How does a small helical protein hold on to a surface built from strands and loops? The site on this target, an HNH nuclease domain-containing protein, mixes exposed aromatic rings with a scattering of arginines. Rings offer broad faces for nonpolar packing, while arginines are long, mobile and positively charged, and a binder has to accommodate both at close quarters.

The target sequence: MSNDRESWRPIPGWENFYEVSDLGRVRSVNRTIETRPGVFANRRGRVLTPSLSPDGYAHVWLCRGNRRTFQRVSRAVATAWHGPCPKGMECRHLDGDKTNNTPANLAWGSRSENTHDKVRHGTHPMARKTHCKRGHPLSGPNVYMINGGRRCRTCVNQQKRDRRARIKHERKVA

The starting design, a 63-residue minibinder: SFEERFDRMAEQLVEGADEGVDEDLMQAFSDLLNRMAEASGEDSKAAWARRGFRFFKRLDEKQ

This is the structural model for those sequences.
Amino acid sequence: MSNDRESWRPIPGWENFYEVSDLGRVRSVNRTIETRPGVFANRRGRVLTPSLSPDGYAHVWLCRGNRRTFQRVSRAVATAWHGPCPKGMECRHLDGDKTNNTPANLAWGSRSENTHDKVRHGTHPMARKTHCKRGHPLSGPNVYMINGGRRCRTCVNQQKRDRRARIKHERKVA
Amino acid sequence: SFEERFDRMAEQLVEGADEGVDEDLMQAFSDLLNRMAEASGEDSKAAWARRGFRFFKRLDEKQ
Repeated sequence: MSNDRESWRPIPGWENFYEVSDLGRVRSVNRTIETRPGVFANRRGRVLTPSLSPDGYAHVWLCRGNRRTFQRVSRAVATAWHGPCPKGMECRHLDGDKTNNTPANLAWGSRSENTHDKVRHGTHPMARKTHCKRGHPLSGPNVYMINGGRRCRTCVNQQKRDRRARIKHERKVA
Repeated sequence: SFEERFDRMAEQLVEGADEGVDEDLMQAFSDLLNRMAEASGEDSKAAWARRGFRFFKRLDEKQ
């Protein structure tokens, strides 16, 4: 029988202060903070209440010392589960529901792939697979969206190496 | 009114940003925003999101 216990991971860059969960929640952890120069206090962790932007994206404030960041929850969850955002990518909600910030619903993808997702939700063969055709898992850190659906990071990295060899002449203003 | 109280708290938060904003104040402000949105009808929930995010953007920009 599966355990429905919520699983938490640190937000990269905020270790020992903030975590995100596999239910898309954000919490502060038990921690010591500096309230004034040279004055420290212990703080008990708590689940943060997100605020929705006008276009529907959940955000929380993260604070550490003199640093504060208004953090989009989807991006924090995707980074914690799927790794850092590849250059030129954005975080996508696979079911189109911006309030569903579970890691399984999030992927890094290009703008072009965002357009194609609506056509392919729920019925695309790649969307239902647990492993790519070469046997790599389509889960966790090895999955992201690229050109037509969920892709295996291992296989995409090989394709990128091949593409770099082909398009050296395309070194021009981006 | 609730709108006036919210705006007053939000302006205090923005005015105090240069001196370091307490984590507890940020959470209290977020909790207040959510209570106001929750107490509002459906048409007003989006308005409260816009109201809160205007001040959040100002606060983010001041650092």

All the structures and binding outcomes here come out of a model, and none has been measured. Each mutant is made from the best design so far, the template, and compared with it. Edited positions always belong to the binder, which meets the target mainly through helices 2 and 3.

We begin with N34D and F56Y. N34, on helix 2, only grazes target T49 and P50, while F56, on helix 3, packs against target W61 and F70. The prediction classes this mutant as affinity-reducing. Y56 keeps both aromatic partners and adds target S51, D34 just brushes target T49, and binder D60 picks up target F70. These contacts don't explain the loss. Either the new hydroxyl or the new charge may be costly to shield from water, and the starting design stays the template.

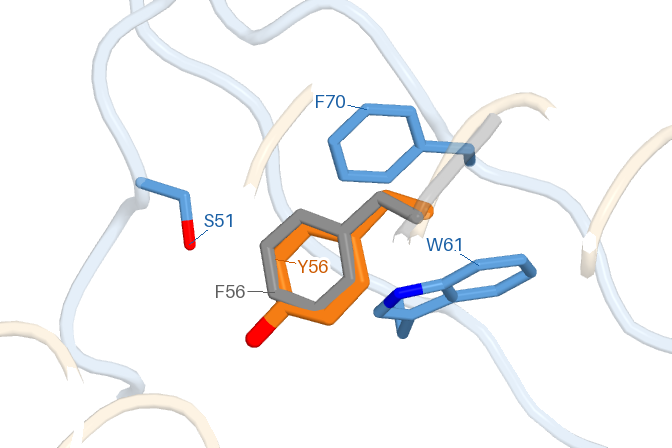
F56Y beside target S51, W61 and F70, with the old side chain in gray, the new one in orange and the target's residues in blue. Here and below, any dashes link polar atoms that lie close in one sampled model; the discussion ignores those that don't recur across predictions.

Next come Q27M and K62R. Q27, on helix 2, lies against target R46 and L48, and K62, near the binder's C-terminus, makes glancing contact with target R68. Against the template, predicted affinity is lower. The model cannot place this mutant with confidence, so there are no new contacts to read. Methionine gives up glutamine's ability to hydrogen bond, which could matter near an arginine, but K62R may share the blame.

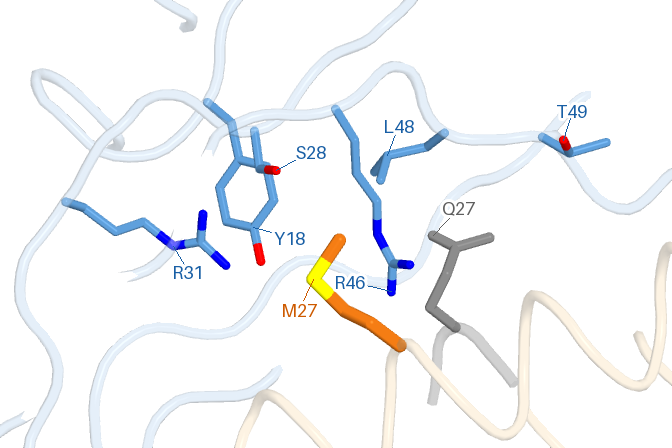
Q27M with target Y18, R31, R46, L48 and T49.

V21L and N34S change the loop before helix 2 and the helix itself. V21 scarcely reaches target R68, and N34 has its light touch on target T49 and P50. The computed verdict is a loss. Yet L21 now packs on target R68 and S34 on target T49, while binder D31 gains a salt bridge to target R46 and binder D60 meets target F70. A fuller set of contacts need not mean a better design, and these leave the result unexplained.

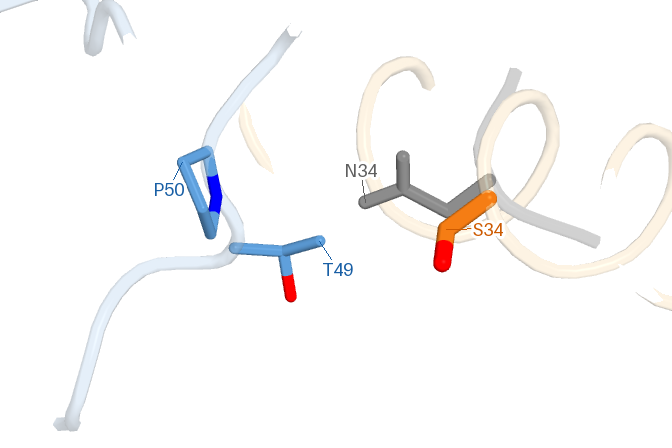
N34S next to target T49 and P50.

F53Y and F56M alter two aromatics on helix 3. F53 nestles among target S51, L52, S53, P54, H59 and F70, and F56 rests on target W61 and F70. With these edits in place, modelled affinity falls. Y53 loses target S51 and L52, whereas M56 keeps the partners F56 had. Elsewhere, binder V21 gains target C63 and R68, and binder D60 gains target F70. The added hydroxyl may fit poorly in a snug niche, though this pair cannot isolate its effect.

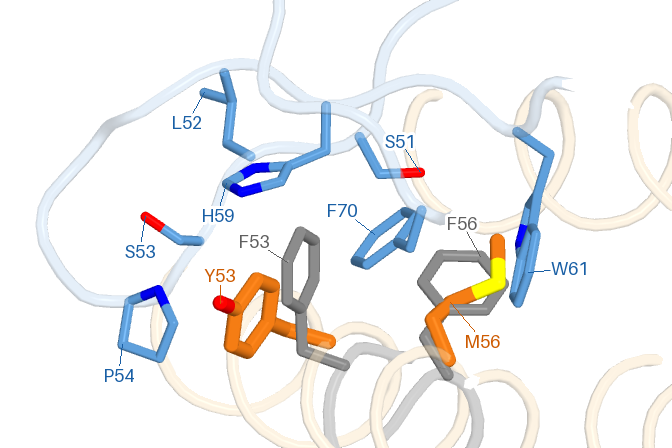
F53Y and F56M among target S51, L52, S53, P54, H59, W61 and F70.

V21E puts an acid in the loop, where valine just skims target R68. In the model, it seems to diminish affinity, and no reliable pose emerges. A glutamate near an arginine looks attractive on paper, but a charge must repay the cost of shedding its water. This spot may be better suited to a compact nonpolar group.

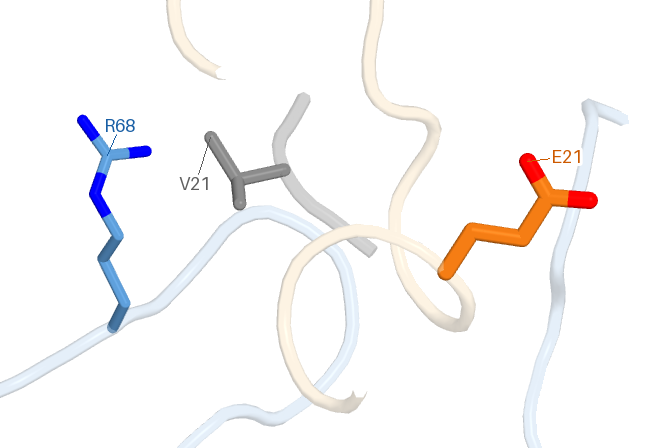
V21E near target R68, with the mutant laid onto the template's pose.

A17L and L59A enlarge one side chain and trim another. A17, on helix 1, is at the edge of reach of target R68. L59, on helix 3, packs on target W61 and makes a backbone hydrogen bond with target R68. The mutant is classed as reducing predicted affinity. L17 now packs on target R68 and forms a backbone hydrogen bond to it, while A59 keeps target W61 but loses its own bond. Binder D60 also packs on target F70 and bonds to its backbone. Perhaps these gains cannot make up for the smaller side chain at 59.

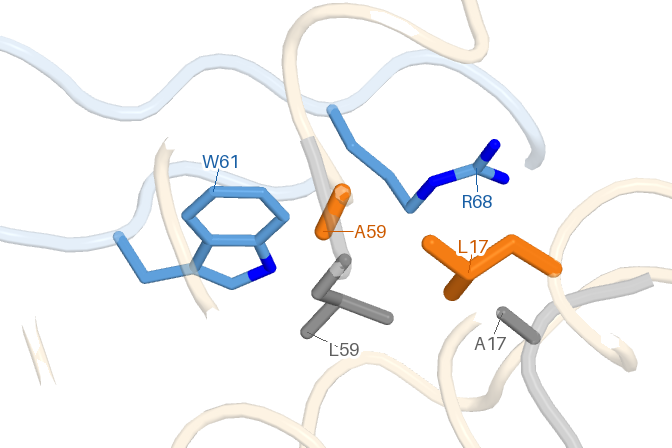
L59A and A17L with target W61 and R68.

E23T and N34P both fall on helix 2. E23 hydrogen bonds to target Y18 and forms a salt bridge with target R31, and N34 sits lightly by target T49 and P50. Predicted affinity is far lower than the template's, with no trustworthy pose. Both edits are suspects: threonine is short and uncharged, so it cannot replace the salt bridge, and proline lacks the backbone NH that helps hold a helix together.

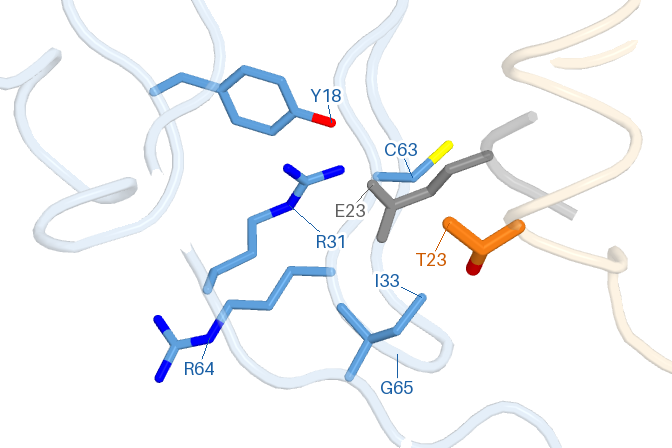
E23T with target Y18, R31, I33 and C63.

M26L and F56M edit the two helices where they face target W61. Both old residues pack on that ring, and F56 also contacts target F70. The computed verdict is a gain. L26 keeps target W61 and adds target R68, and M56 holds both of its aromatic neighbours. Binder V21 settles against target C63, N66 and R67, although binder Q27 lets go of target R46. Exchanging a rigid ring for a flexible chain, with a compact leucine nearby, may let the helices sit better around the tryptophan. Neither edit earns the credit alone, especially since F56M also appeared in a losing pair. Both are carried into the new template.

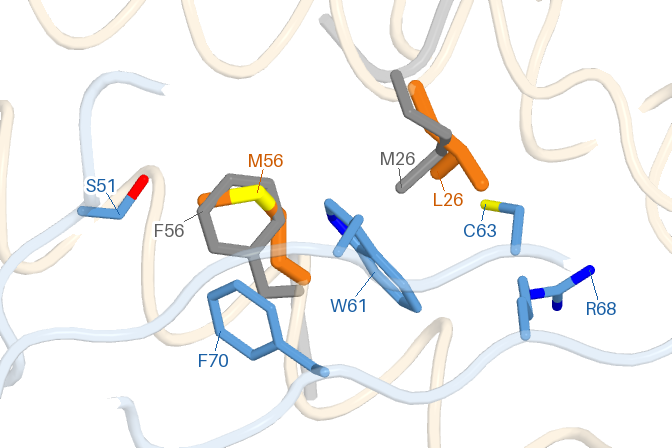
F56M and M26L around target S51, W61, C63, R68 and F70.

A49N and D60H lie on helix 3. A49 hardly touches target L52, while D60, in this template, packs on target W61, T69 and F70 and hydrogen bonds to the backbone of that F70. Once the edits are introduced, expected affinity drops. N49 stays marginal, and H60 keeps the packing without the hydrogen bond. Binder V21 also loses target C63, N66 and R67. Giving up a backbone bond and a negative charge beside an arginine-rich surface is a plausible cause, though A49N may contribute.

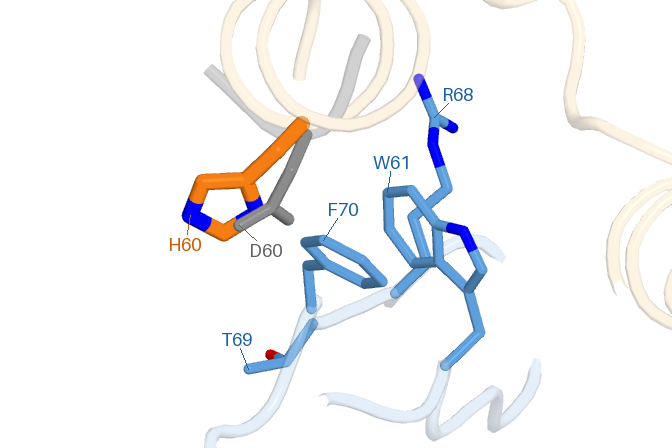
D60H with target W61, R68, T69 and F70, the template being laid onto the mutant's pose.

Now consider F53V and Q63Y. F53 packs on target L52, S53, P54, H59 and F70. Q63, the binder's C-terminal residue, lies along target R68 and hydrogen bonds to its backbone. The pair appears to diminish predicted affinity sharply, and the model finds no convincing placement. Valine probably leaves much of the phenylalanine's niche empty, and tyrosine may be unable to reproduce the glutamine's bond.

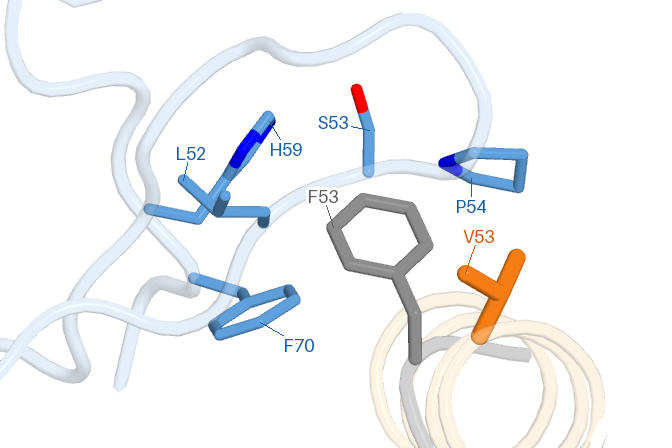
F53V among target L52, S53, P54, H59 and F70, with the mutant laid onto the template's pose.

N34S returns, this time by itself. In the current template, N34 hydrogen bonds to the backbone of target T49 and P50. The prediction classes the edit as affinity-enhancing. S34 gives up those bonds and only brushes target T49, so the contacts do not account for the gain. A smaller residue may simply ease the fit at the rim. The earlier loss with N34S came alongside V21L and on a different template, so either could explain the contrast. S34 joins the template.

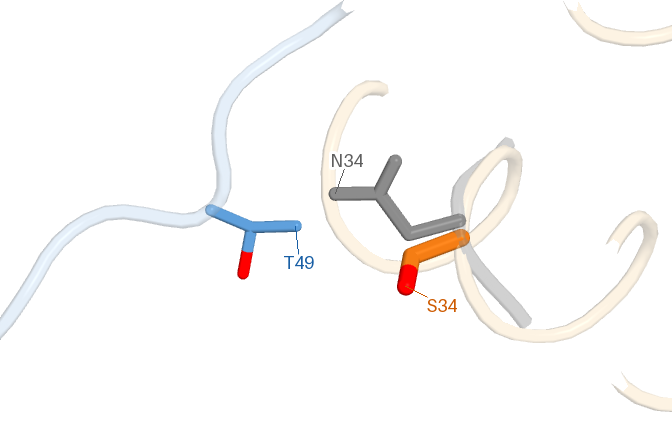
N34S beside target T49, with the previous template laid onto the mutant's pose.

Q27M and D43Q come next. Q27 now hydrogen bonds to the backbone of target W61, while D43, on helix 3, has no consistent contact with the target. Relative to the template, computed affinity is much lower, and the pose is uncertain. Both mutants carrying Q27M have now lost ground, which suggests that the glutamine's amide is useful, although each had a second edit.

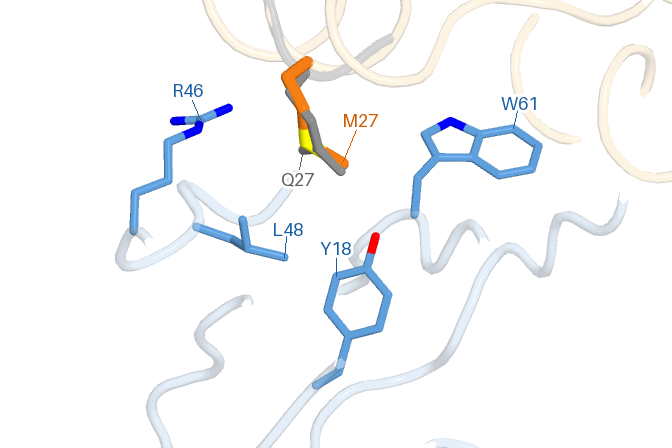
Q27M with target Y18, R46, L48 and W61.

A49M and F53S sit a turn apart on helix 3. A49 is still on the fringe of target L52, and F53 fills its niche between target L52, S53, P54, H59 and F70. The model's verdict is a large loss, with no dependable pose. Serine is small and polar, so the likeliest reading is that it strips away the ring's packing and M49 cannot compensate.

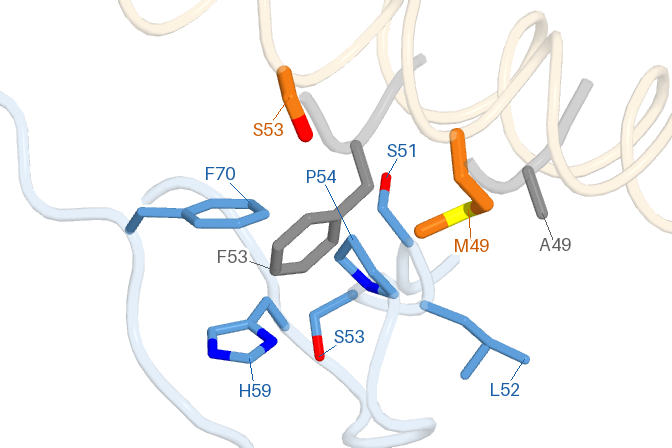
F53S and A49M near target S51, L52, S53, P54, H59 and F70.

E23R reverses a charge. The template's E23 keeps its hydrogen bond to target Y18 and its salt bridge to target R31, and also packs on target C63. With arginine there, predicted affinity falls steeply and the binder has no well-defined position. This edit stands alone, so the effect belongs to position 23. The likely reason is that the carboxylate's interactions vanish and a positive charge now faces target R31.

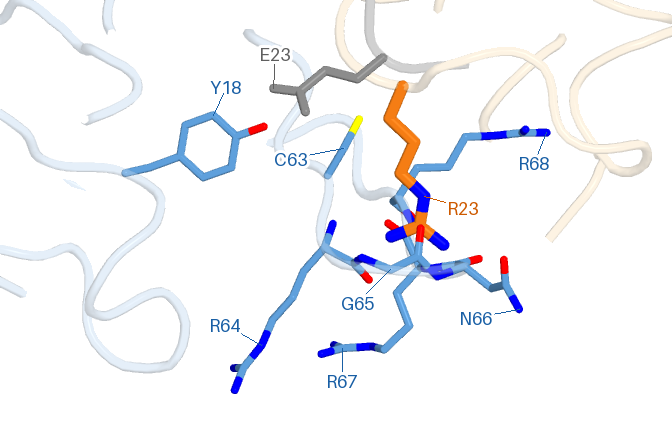
E23R with target Y18, C63, R64 and R68, the mutant being laid onto the template's pose.

L26I and A46I introduce two isoleucines. L26 packs on target W61, and A46, on helix 3, makes no lasting contact with the target. Together they seem to cut modelled affinity greatly. I26 still touches target W61 and I46 still finds no partner, so the contacts offer no explanation. Isoleucine branches close to the backbone and is less comfortable in a helix than leucine or alanine, so either edit might disturb the binder's own packing.

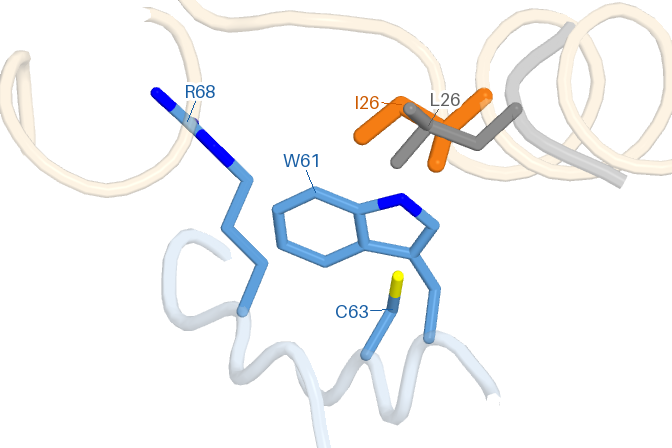
L26I beside target W61, C63 and R68.

E23Y places an aromatic ring where glutamate engages target Y18, R31 and C63. The prediction classes it as strongly affinity-reducing, and no confident pose results. Tyrosine can hydrogen bond and can stack against arginine, but it is bulky and neutral. With threonine and arginine also faring badly, the common thread appears to be the missing carboxylate.

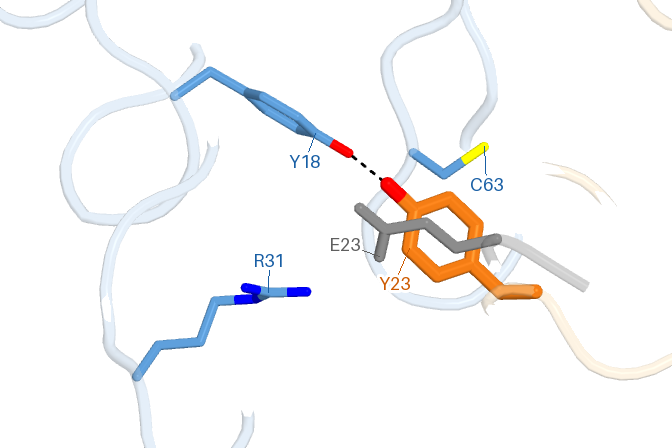
E23Y with target Y18, R31 and C63.

E23Y is then paired with E42F. E23 has the same contacts with target Y18, R31 and C63, and E42, on helix 3, has no regular partner on the target. Predicted affinity is far below the template's, again without a settled pose. E23Y alone is enough for a large loss, so we learn little about F42 except that it offers no rescue.

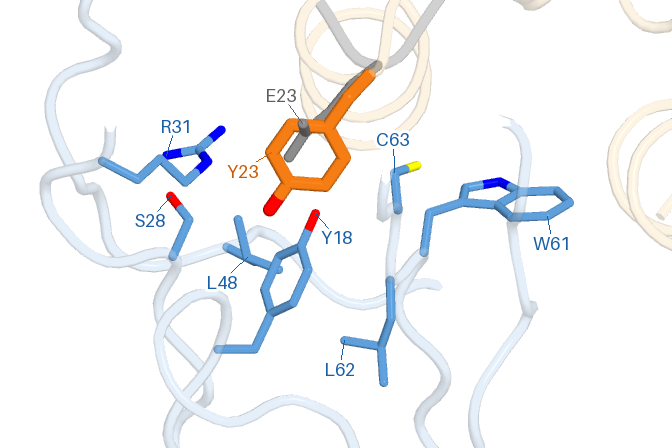
E23Y among target Y18, R31, L48, W61 and C63, with the mutant laid onto the template's pose.

A49L and K57E both sit on helix 3. A49 barely reaches target L52, and K57 packs on target F70. The computed verdict is a gain. L49 still only grazes target L52, E57 has just a light touch on target F70, and binder M56 adds target S51. Those small shifts say little about the cause. Swapping a positive charge for a negative one may suit this arginine-rich surface, or leucine may steady the helix, but the two effects cannot be separated. Both edits are kept.

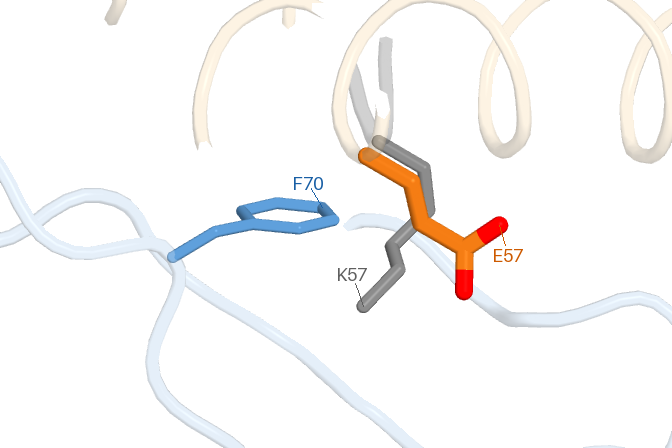
K57E next to target F70.

That mutant is the best design overall. It carries M26L, N34S, A49L, F56M and K57E, its modelled interface is confident, and its predicted binding is far better than that of the starting design.

The final sequence: SFEERFDRMAEQLVEGADEGVDEDLLQAFSDLLSRMAEASGEDSKAAWLRRGFRFMERLDEKQ

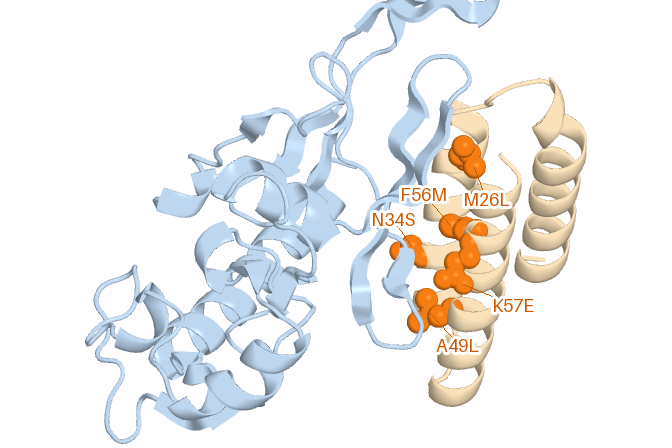
The whole final complex, with the target in pale blue, the binder in pale orange and the side chains that differ from the start as orange spheres.

So what does this target want? The predictions favor a nonpolar centre with well-placed polar groups around it. Phenylalanine at binder position 53 fills the niche by target P54, H59 and F70, and every mutant replacing it fared worse, although each carried another edit. Around target W61, the favored set is aliphatic: binder L26, M56 and L59. A compact valine at 21 suits target C63 and the stretch from N66 to R68.

The clearest polar preference is glutamate at binder position 23, facing target Y18 and R31. In the final model, binder D24 and D31 also form salt bridges with target R43 and R46, though neither was edited. Binder Q27, D60 and Q63 hydrogen bond to the target backbone at W61, F70 and R68 respectively, so side chains able to make those bonds look worth keeping. At the rim, the predictions favor a small serine at 34 and, as a pair, leucine at 49 with glutamate at 57.

They argue against removing the acid at 23, adding one at 21, shrinking the ring at 53, or combining isoleucines at 26 and 46. They also caution against chasing contacts for their own sake, since several mutants gain contacts here while losing predicted affinity.